The binder covers a largely hydrophobic patch of helices and connecting loops, edged with acidic side chains, on a cytosolic protein from Bacillales.

Target sequence: MRFIDEVYELYRGHFNGDEEDITAVVVGILAEQSRDDLLDLVEEMDEEELFHMLATYMIEVMKRKVAMEDEHFPTSIMH

Starting minibinder, 79 residues: SLPDEALMEEIKEEFRARLKETVENGGTNADLKAVFEEFMAYLDQLAAENPGDEDLQRAIHQAKINLPAIVAVVMKRNS

Co-folded model of the target and the binder:
């Protein structure tokens, strides 16, 4: 049984699927993990899960880099 | 309120102590889950005994969100 499946078993029956509660439980659990603990969780992920996680992260990083470049060289400011 | 928050902290400390004792006695992750279910039921009973006390209801809800985080860390380390 994967860690996320165990987390779901702890969650079910006590909470009603409210997104705020899901977020609070997940973030609370992850905040207690060391770097090595987090890497162990990554090892449980399959290729599709890994692809989606990395793609989401890299897209957000690229967006932030583009936004920072626009702030440094603002070409759209007319004032 | 401060008394409600102090009560929740006391309950969480008892929970941590029970989990530690369970691990020291050679308990399994199933045993840790059983402790978690007992404390969730205790919090549910406390909420049911105090209808209309909105501050206590909020404090109990927050504690119920925290218990999965506490037990999940112990279960991961006990694996």
């Amino acid at each position: 049984m994967r860690f996320i499946d165990e987390v779901y078993e702890l969650y079910r029956g006590h909470f009603n699927g409210d997104e705020e509660d899901i977020t609070a439980v997940v973030v609370g659990i992850l905040a207690e993990q060391s770097r090595d603990d987090l890497l162990d969780l990554v090892e449980e992920m399959d290729e599709e899960e890994l692809f989606h996680m990395l793609a989401t992260y890299m897209i957000e990083v690229m967006k932030r880099k583009v936004a920072m470049e626009d702030e440094h060289f603002p070409t759209s400011i007319m004032h | 309120s401060l008394p409600d928050e102090a009560l929740m902290e006391e309950i969480k400390e008892e929970f941590r102590a029970r989990l530690k004792e369970t691990v020291e006695n050679g308990g399994t992750n199933a045993d840790l889950k059983a402790v978690f279910e007992e404390f969730m039921a205790y919090l549910d009973q406390l909420a049911a005994e105090n209808p209309g006390d909105e501050d206590l209801q909020r404090a109990i809800h927050q504690a119920k969100i925290n218990l999965p985080a506490i037990v999940a860390v112990v279960m991961k380390r006990n694996s």

None of these binders has been made or assayed, so all structures and binding effects are predictions.

Binder helix 3 lies along target Phe3, Leu10, Phe15, Val25 and Ile29, and makes polar contacts with target Asp21, Asp37 and Asp40. Helix 2 sits beside it, over target Leu10, His14 and Phe15. The starting design serves as the current lead until another outranks it.

## Design 1: Pro68 to Arg

Editing Pro68 to Arg in helix 3 gives a design that ranks far lower than the current lead. Proline rests against target Phe15, whereas with arginine the binder cannot be placed reliably. A charge probably suits this nonpolar neighbourhood poorly, though there are no dependable new contacts to inspect. Proline stays.

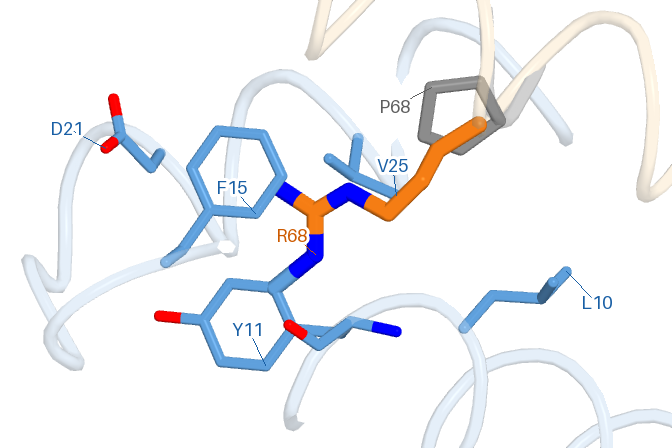
Binder Pro68 (gray) to Arg (orange), with target Leu10, Tyr11, Phe15, Asp21 and Val25 in blue. The close-ups each come from a single predicted structure, whose polar contacts are dashed; the text counts only contacts that most of the models share.

## Design 2: Glu37 to Leu

Glu37 to Leu, in helix 2, comes out level in the prediction. Glutamate lies against target His14 and hydrogen-bonds to it, while leucine cannot form that bond and only grazes the residue. The bond seems to add little, and the current lead is unchanged.

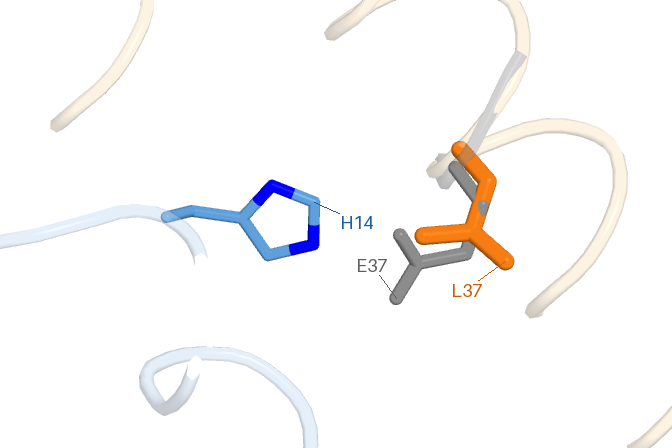
Binder Glu37 to Leu, beside target His14.

## Design 3: Pro68 to Leu

With Pro68 to Leu, the design ranks far higher. Where proline meets only target Phe15, leucine reaches Leu10, Tyr11, Phe15 and Val25. Binder Lys33 also gains packing against target Leu10, as does binder His61 against target Phe15 and Asp21. Leucine likely fills a hydrophobic pocket, and it may steady helix 3 by supplying the backbone NH that proline lacks. This becomes the current lead.

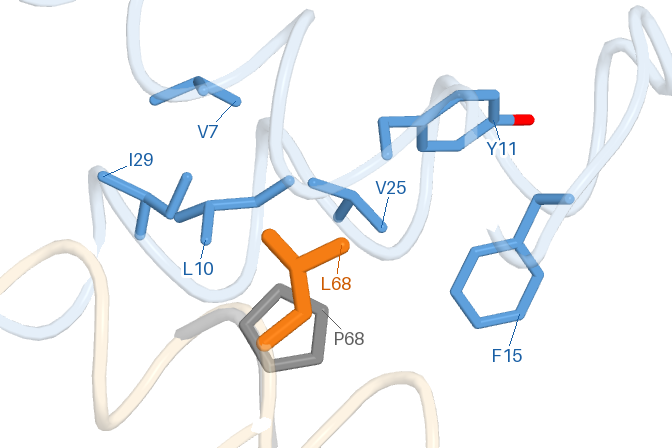
Binder Pro68 to Leu, among target Val7, Leu10, Tyr11, Phe15, Val25 and Ile29.

## Design 4: Ala69 to Ile

One position along helix 3, Ala69 to Ile comes out ahead in the prediction. Isoleucine keeps alanine's contacts with target Gly28 and Ile29 and adds Val25. Glycine leaves a hollow on a helix surface, which the larger side chain plausibly covers better. Elsewhere, binder Lys76 gains packing with target Gln33, while binder Arg77 loses its salt bridge to target Asp37. Ile69 joins Leu68 in the current lead.

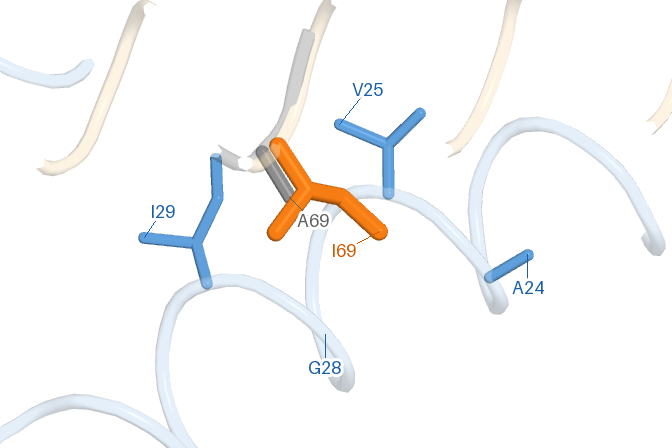
Binder Ala69 to Ile, facing target Ala24, Val25, Gly28 and Ile29.

## Design 5: Lys33 to Phe

Lys33 to Phe, in helix 2, is about equal to the current lead by the score. Both side chains lean on target Leu10, and binder Val73 loses contact with target Ile29. The ring apparently offers little beyond lysine's hydrocarbon stem, so lysine remains.

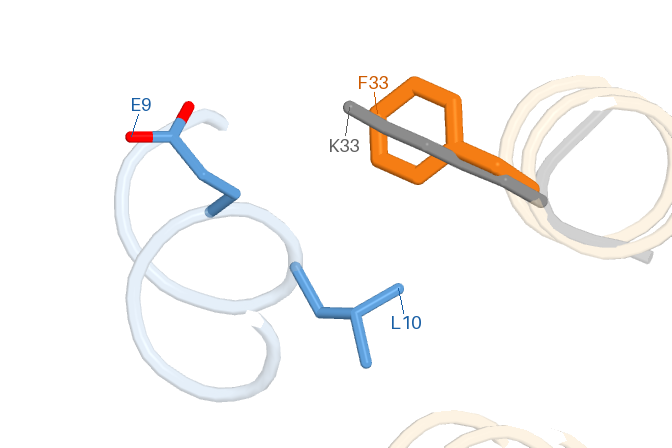
Binder Lys33 to Phe, near target Glu9 and Leu10.

## Design 6: Phe36 to Met

The design carrying Phe36 to Met in helix 2 ranks about the same. Phenylalanine spans target Leu10 and His14, but methionine reaches only Leu10. Binder Met40 also slips off target Phe15, and binder Val71 off target Leu10. These contacts seem dispensable, but the edit is not kept.

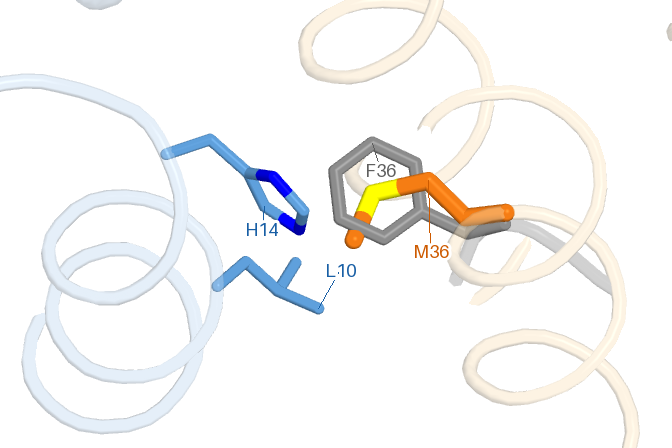
Binder Phe36 to Met, with target Leu10 and His14.

## Design 7: Glu37 to Asp

Shortening binder Glu37 to Asp leaves the ranking essentially unchanged. Aspartate preserves the hydrogen bond to target His14 without the accompanying packing. Binder His61 and Ile65 lose packing with target Asp21, and Ile65 with target Val25, at no evident cost. Glutamate stays.

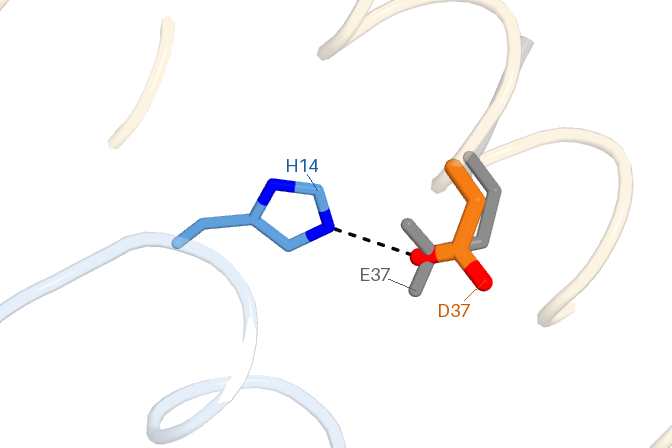
Binder Glu37 to Asp, next to target His14.

## Design 8: Lys76 to Leu

Near the end of helix 3, Lys76 to Leu comes out even in the prediction. Leucine retains contact with target Phe3 and Leu41, but gives up the packing and hydrogen bond with target Gln33 and the salt bridge to target Asp37. Competition from water may limit the value of those polar bonds. The current lead keeps lysine.

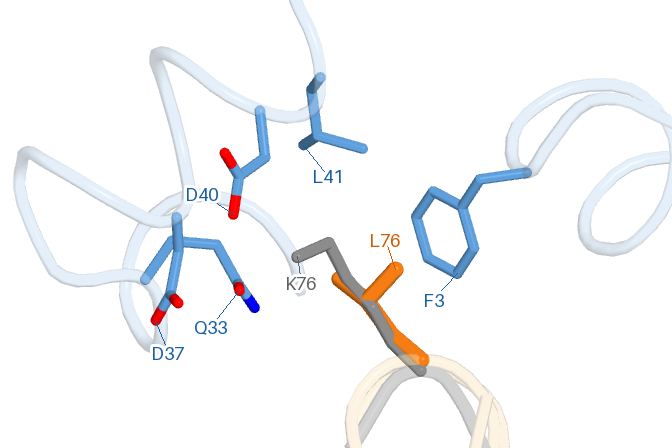
Binder Lys76 to Leu, with target Phe3, Gln33, Asp37, Asp40 and Leu41.

## Design 9: Lys64 to Arg

By the score, Lys64 to Arg in helix 3 is on a par with the current lead. Arginine keeps lysine's contact with target Phe15, adds His14 and hydrogen-bonds to that residue's backbone. Losses may offset this: binder His61 and Ile65 stop packing against target Asp21, and Ile65 against target Val25. The edit is set aside.

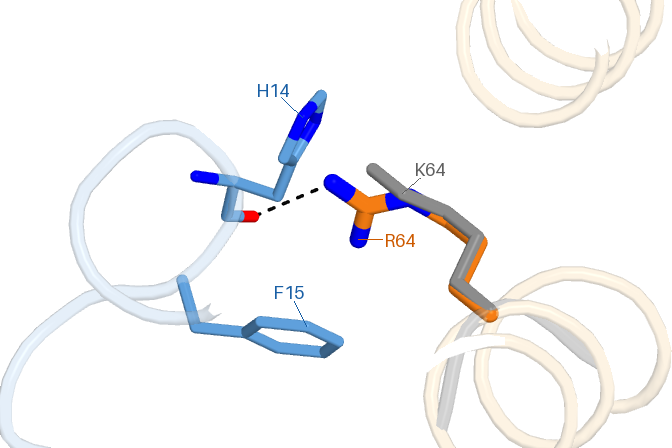
Binder Lys64 to Arg, beside target His14 and Phe15.

## Design 10: Leu68 to Lys

Leu68 to Lys is far inferior by the score. Lysine still touches target Tyr11 and Val25 and bonds to the backbone of His14, but loses leucine's contacts with Leu10 and Phe15. Binder Met40 and His61 also part from target Phe15, and His61 loses packing with target Asp21. One hydrogen bond probably cannot pay for burying a charge, a reading that also fits arginine here. Leucine stays.

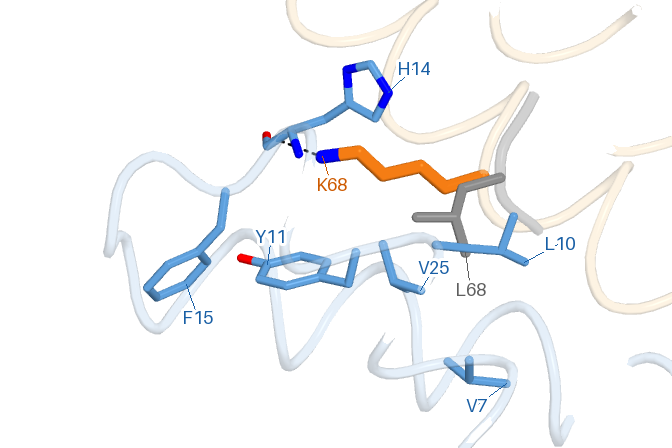
Binder Leu68 to Lys, among target Val7, Leu10, Tyr11, His14, Phe15 and Val25.

## Design 11: Met40 to Gln

In helix 2, Met40 to Gln ranks alongside the current lead. Methionine touches target His14 and Phe15, the more polar glutamine only His14, and binder Val73 separates from target Ile29. Helix 3 may cover Phe15 well enough alone. Methionine is retained.

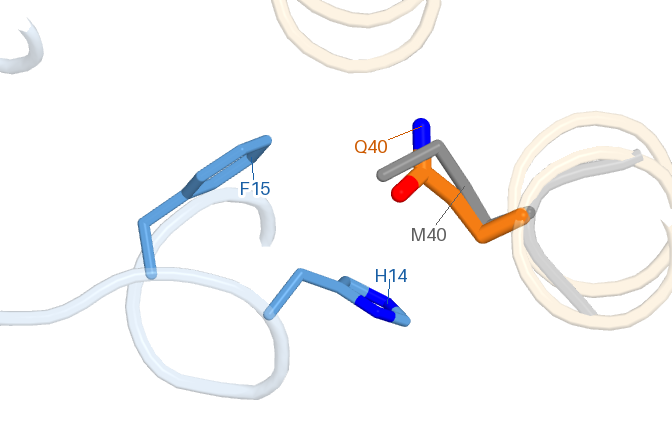
Binder Met40 to Gln, near target His14 and Phe15.

## Design 12: Ala72 to Ile

Ala72 to Ile, in helix 3, comes out neither ahead nor behind in the prediction. Isoleucine adds target Val7 and Leu10 to alanine's partners, Phe3 and Ile29. However, binder Glu37, Ile65 and Val71 lose packing with target His14, Ala24 and Leu10, respectively. The extra bulk may simply redistribute contact, and alanine stays.

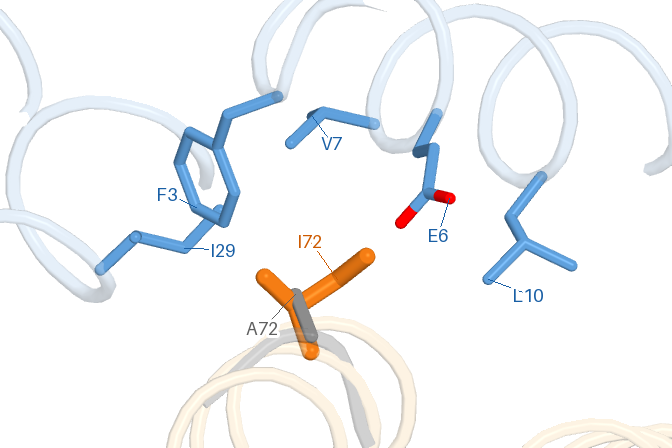
Binder Ala72 to Ile, facing target Phe3, Glu6, Val7, Leu10 and Ile29.

## Design 13: Lys33 to Glu

Reversing a charge with Lys33 to Glu gives a design of similar rank. Glutamate rests on target Leu10 as lysine does, while binder Val71 loses touch with that leucine. Basic, acidic and aromatic side chains fare alike here, suggesting a permissive position. The current lead stands.

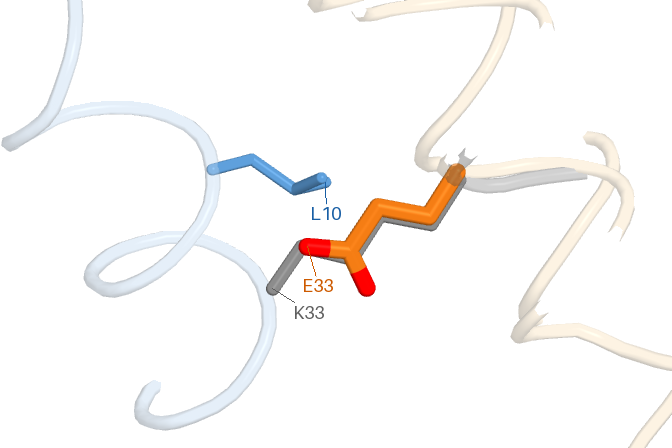
Binder Lys33 to Glu, beside target Leu10.

## Design 14: Phe36 to Leu

Phe36 to Leu is comparable to the current lead by the score. Leucine loses target His14 and merely brushes Leu10, and binder Glu37 and Val71 lose their respective packing with those residues. As with methionine, the ring appears unnecessary, though the edit is not carried forward.

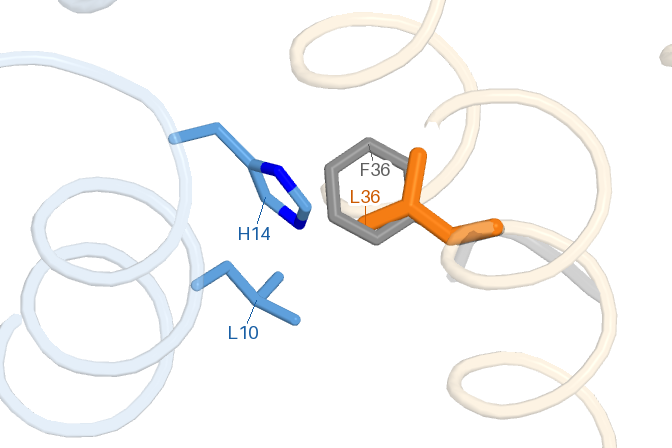
Binder Phe36 to Leu, near target Leu10 and His14.

## Design 15: Ile65 to Val

Trimming Ile65 to Val in helix 3 produces roughly a tie in the prediction. Valine holds target Phe15 and Ala24 but falls short of Asp21 and Val25. Isoleucine's extra reach seems to matter little, perhaps because binder Leu68 and Ile69 also cover target Val25. Isoleucine remains.

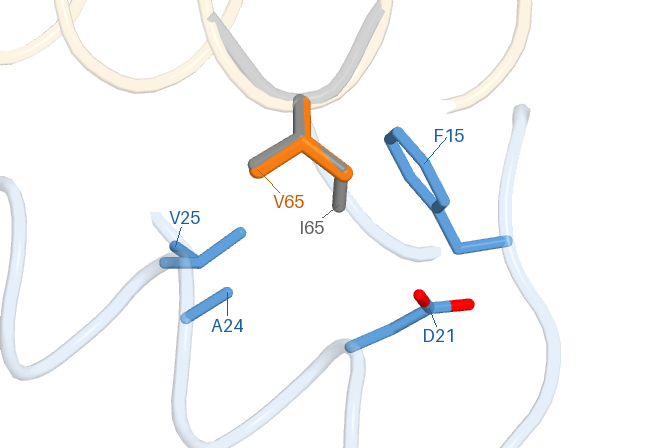
Binder Ile65 to Val, with target Phe15, Asp21, Ala24 and Val25.

## Design 16: Met40 to Thr

With Met40 to Thr, the design ranks about level. Threonine, like glutamine, keeps target His14 and loses Phe15, while binder Ile65 comes away from target Ala24. A long nonpolar side chain appears optional here, and the edit is not adopted.

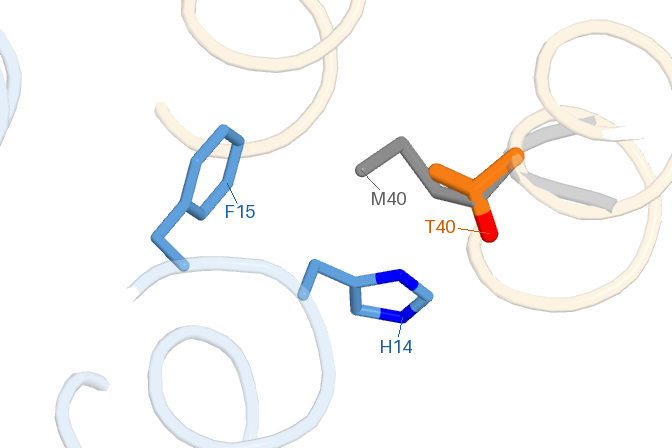
Binder Met40 to Thr, next to target His14 and Phe15.

## What the predictions favor

Design 4, combining Pro68 to Leu with Ala69 to Ile, is the best overall. It ranks far higher than the start, and its interface is predicted with confidence.

Final sequence: SLPDEALMEEIKEEFRARLKETVENGGTNADLKAVFEEFMAYLDQLAAENPGDEDLQRAIHQAKINLLIIVAVVMKRNS

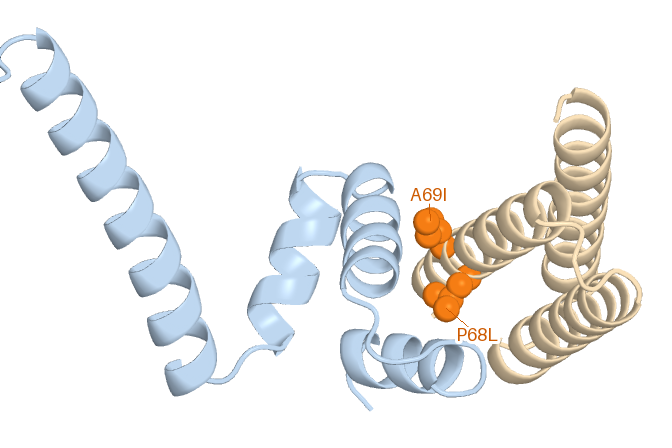
The final complex, with the target pale blue, the binder pale orange, and binder Leu68 and Ile69 as orange spheres.

The predictions favor hydrophobic side chains on helix 3, above all at binder position 68, where leucine fits among target Leu10, Tyr11, Phe15 and Val25. At position 69 they prefer isoleucine to alanine over target Val25, Gly28 and Ile29. Bulk does not help everywhere, since the same edit at position 72 brings no gain.

The surrounding binder positions, 33, 36, 37 and 40 on helix 2 and 64, 65 and 76 on helix 3, tolerate the single edits tried, even when polar bonds come or go. For predicted affinity, the priority is a close nonpolar fit at 68 and 69, avoiding proline and positive charge at 68.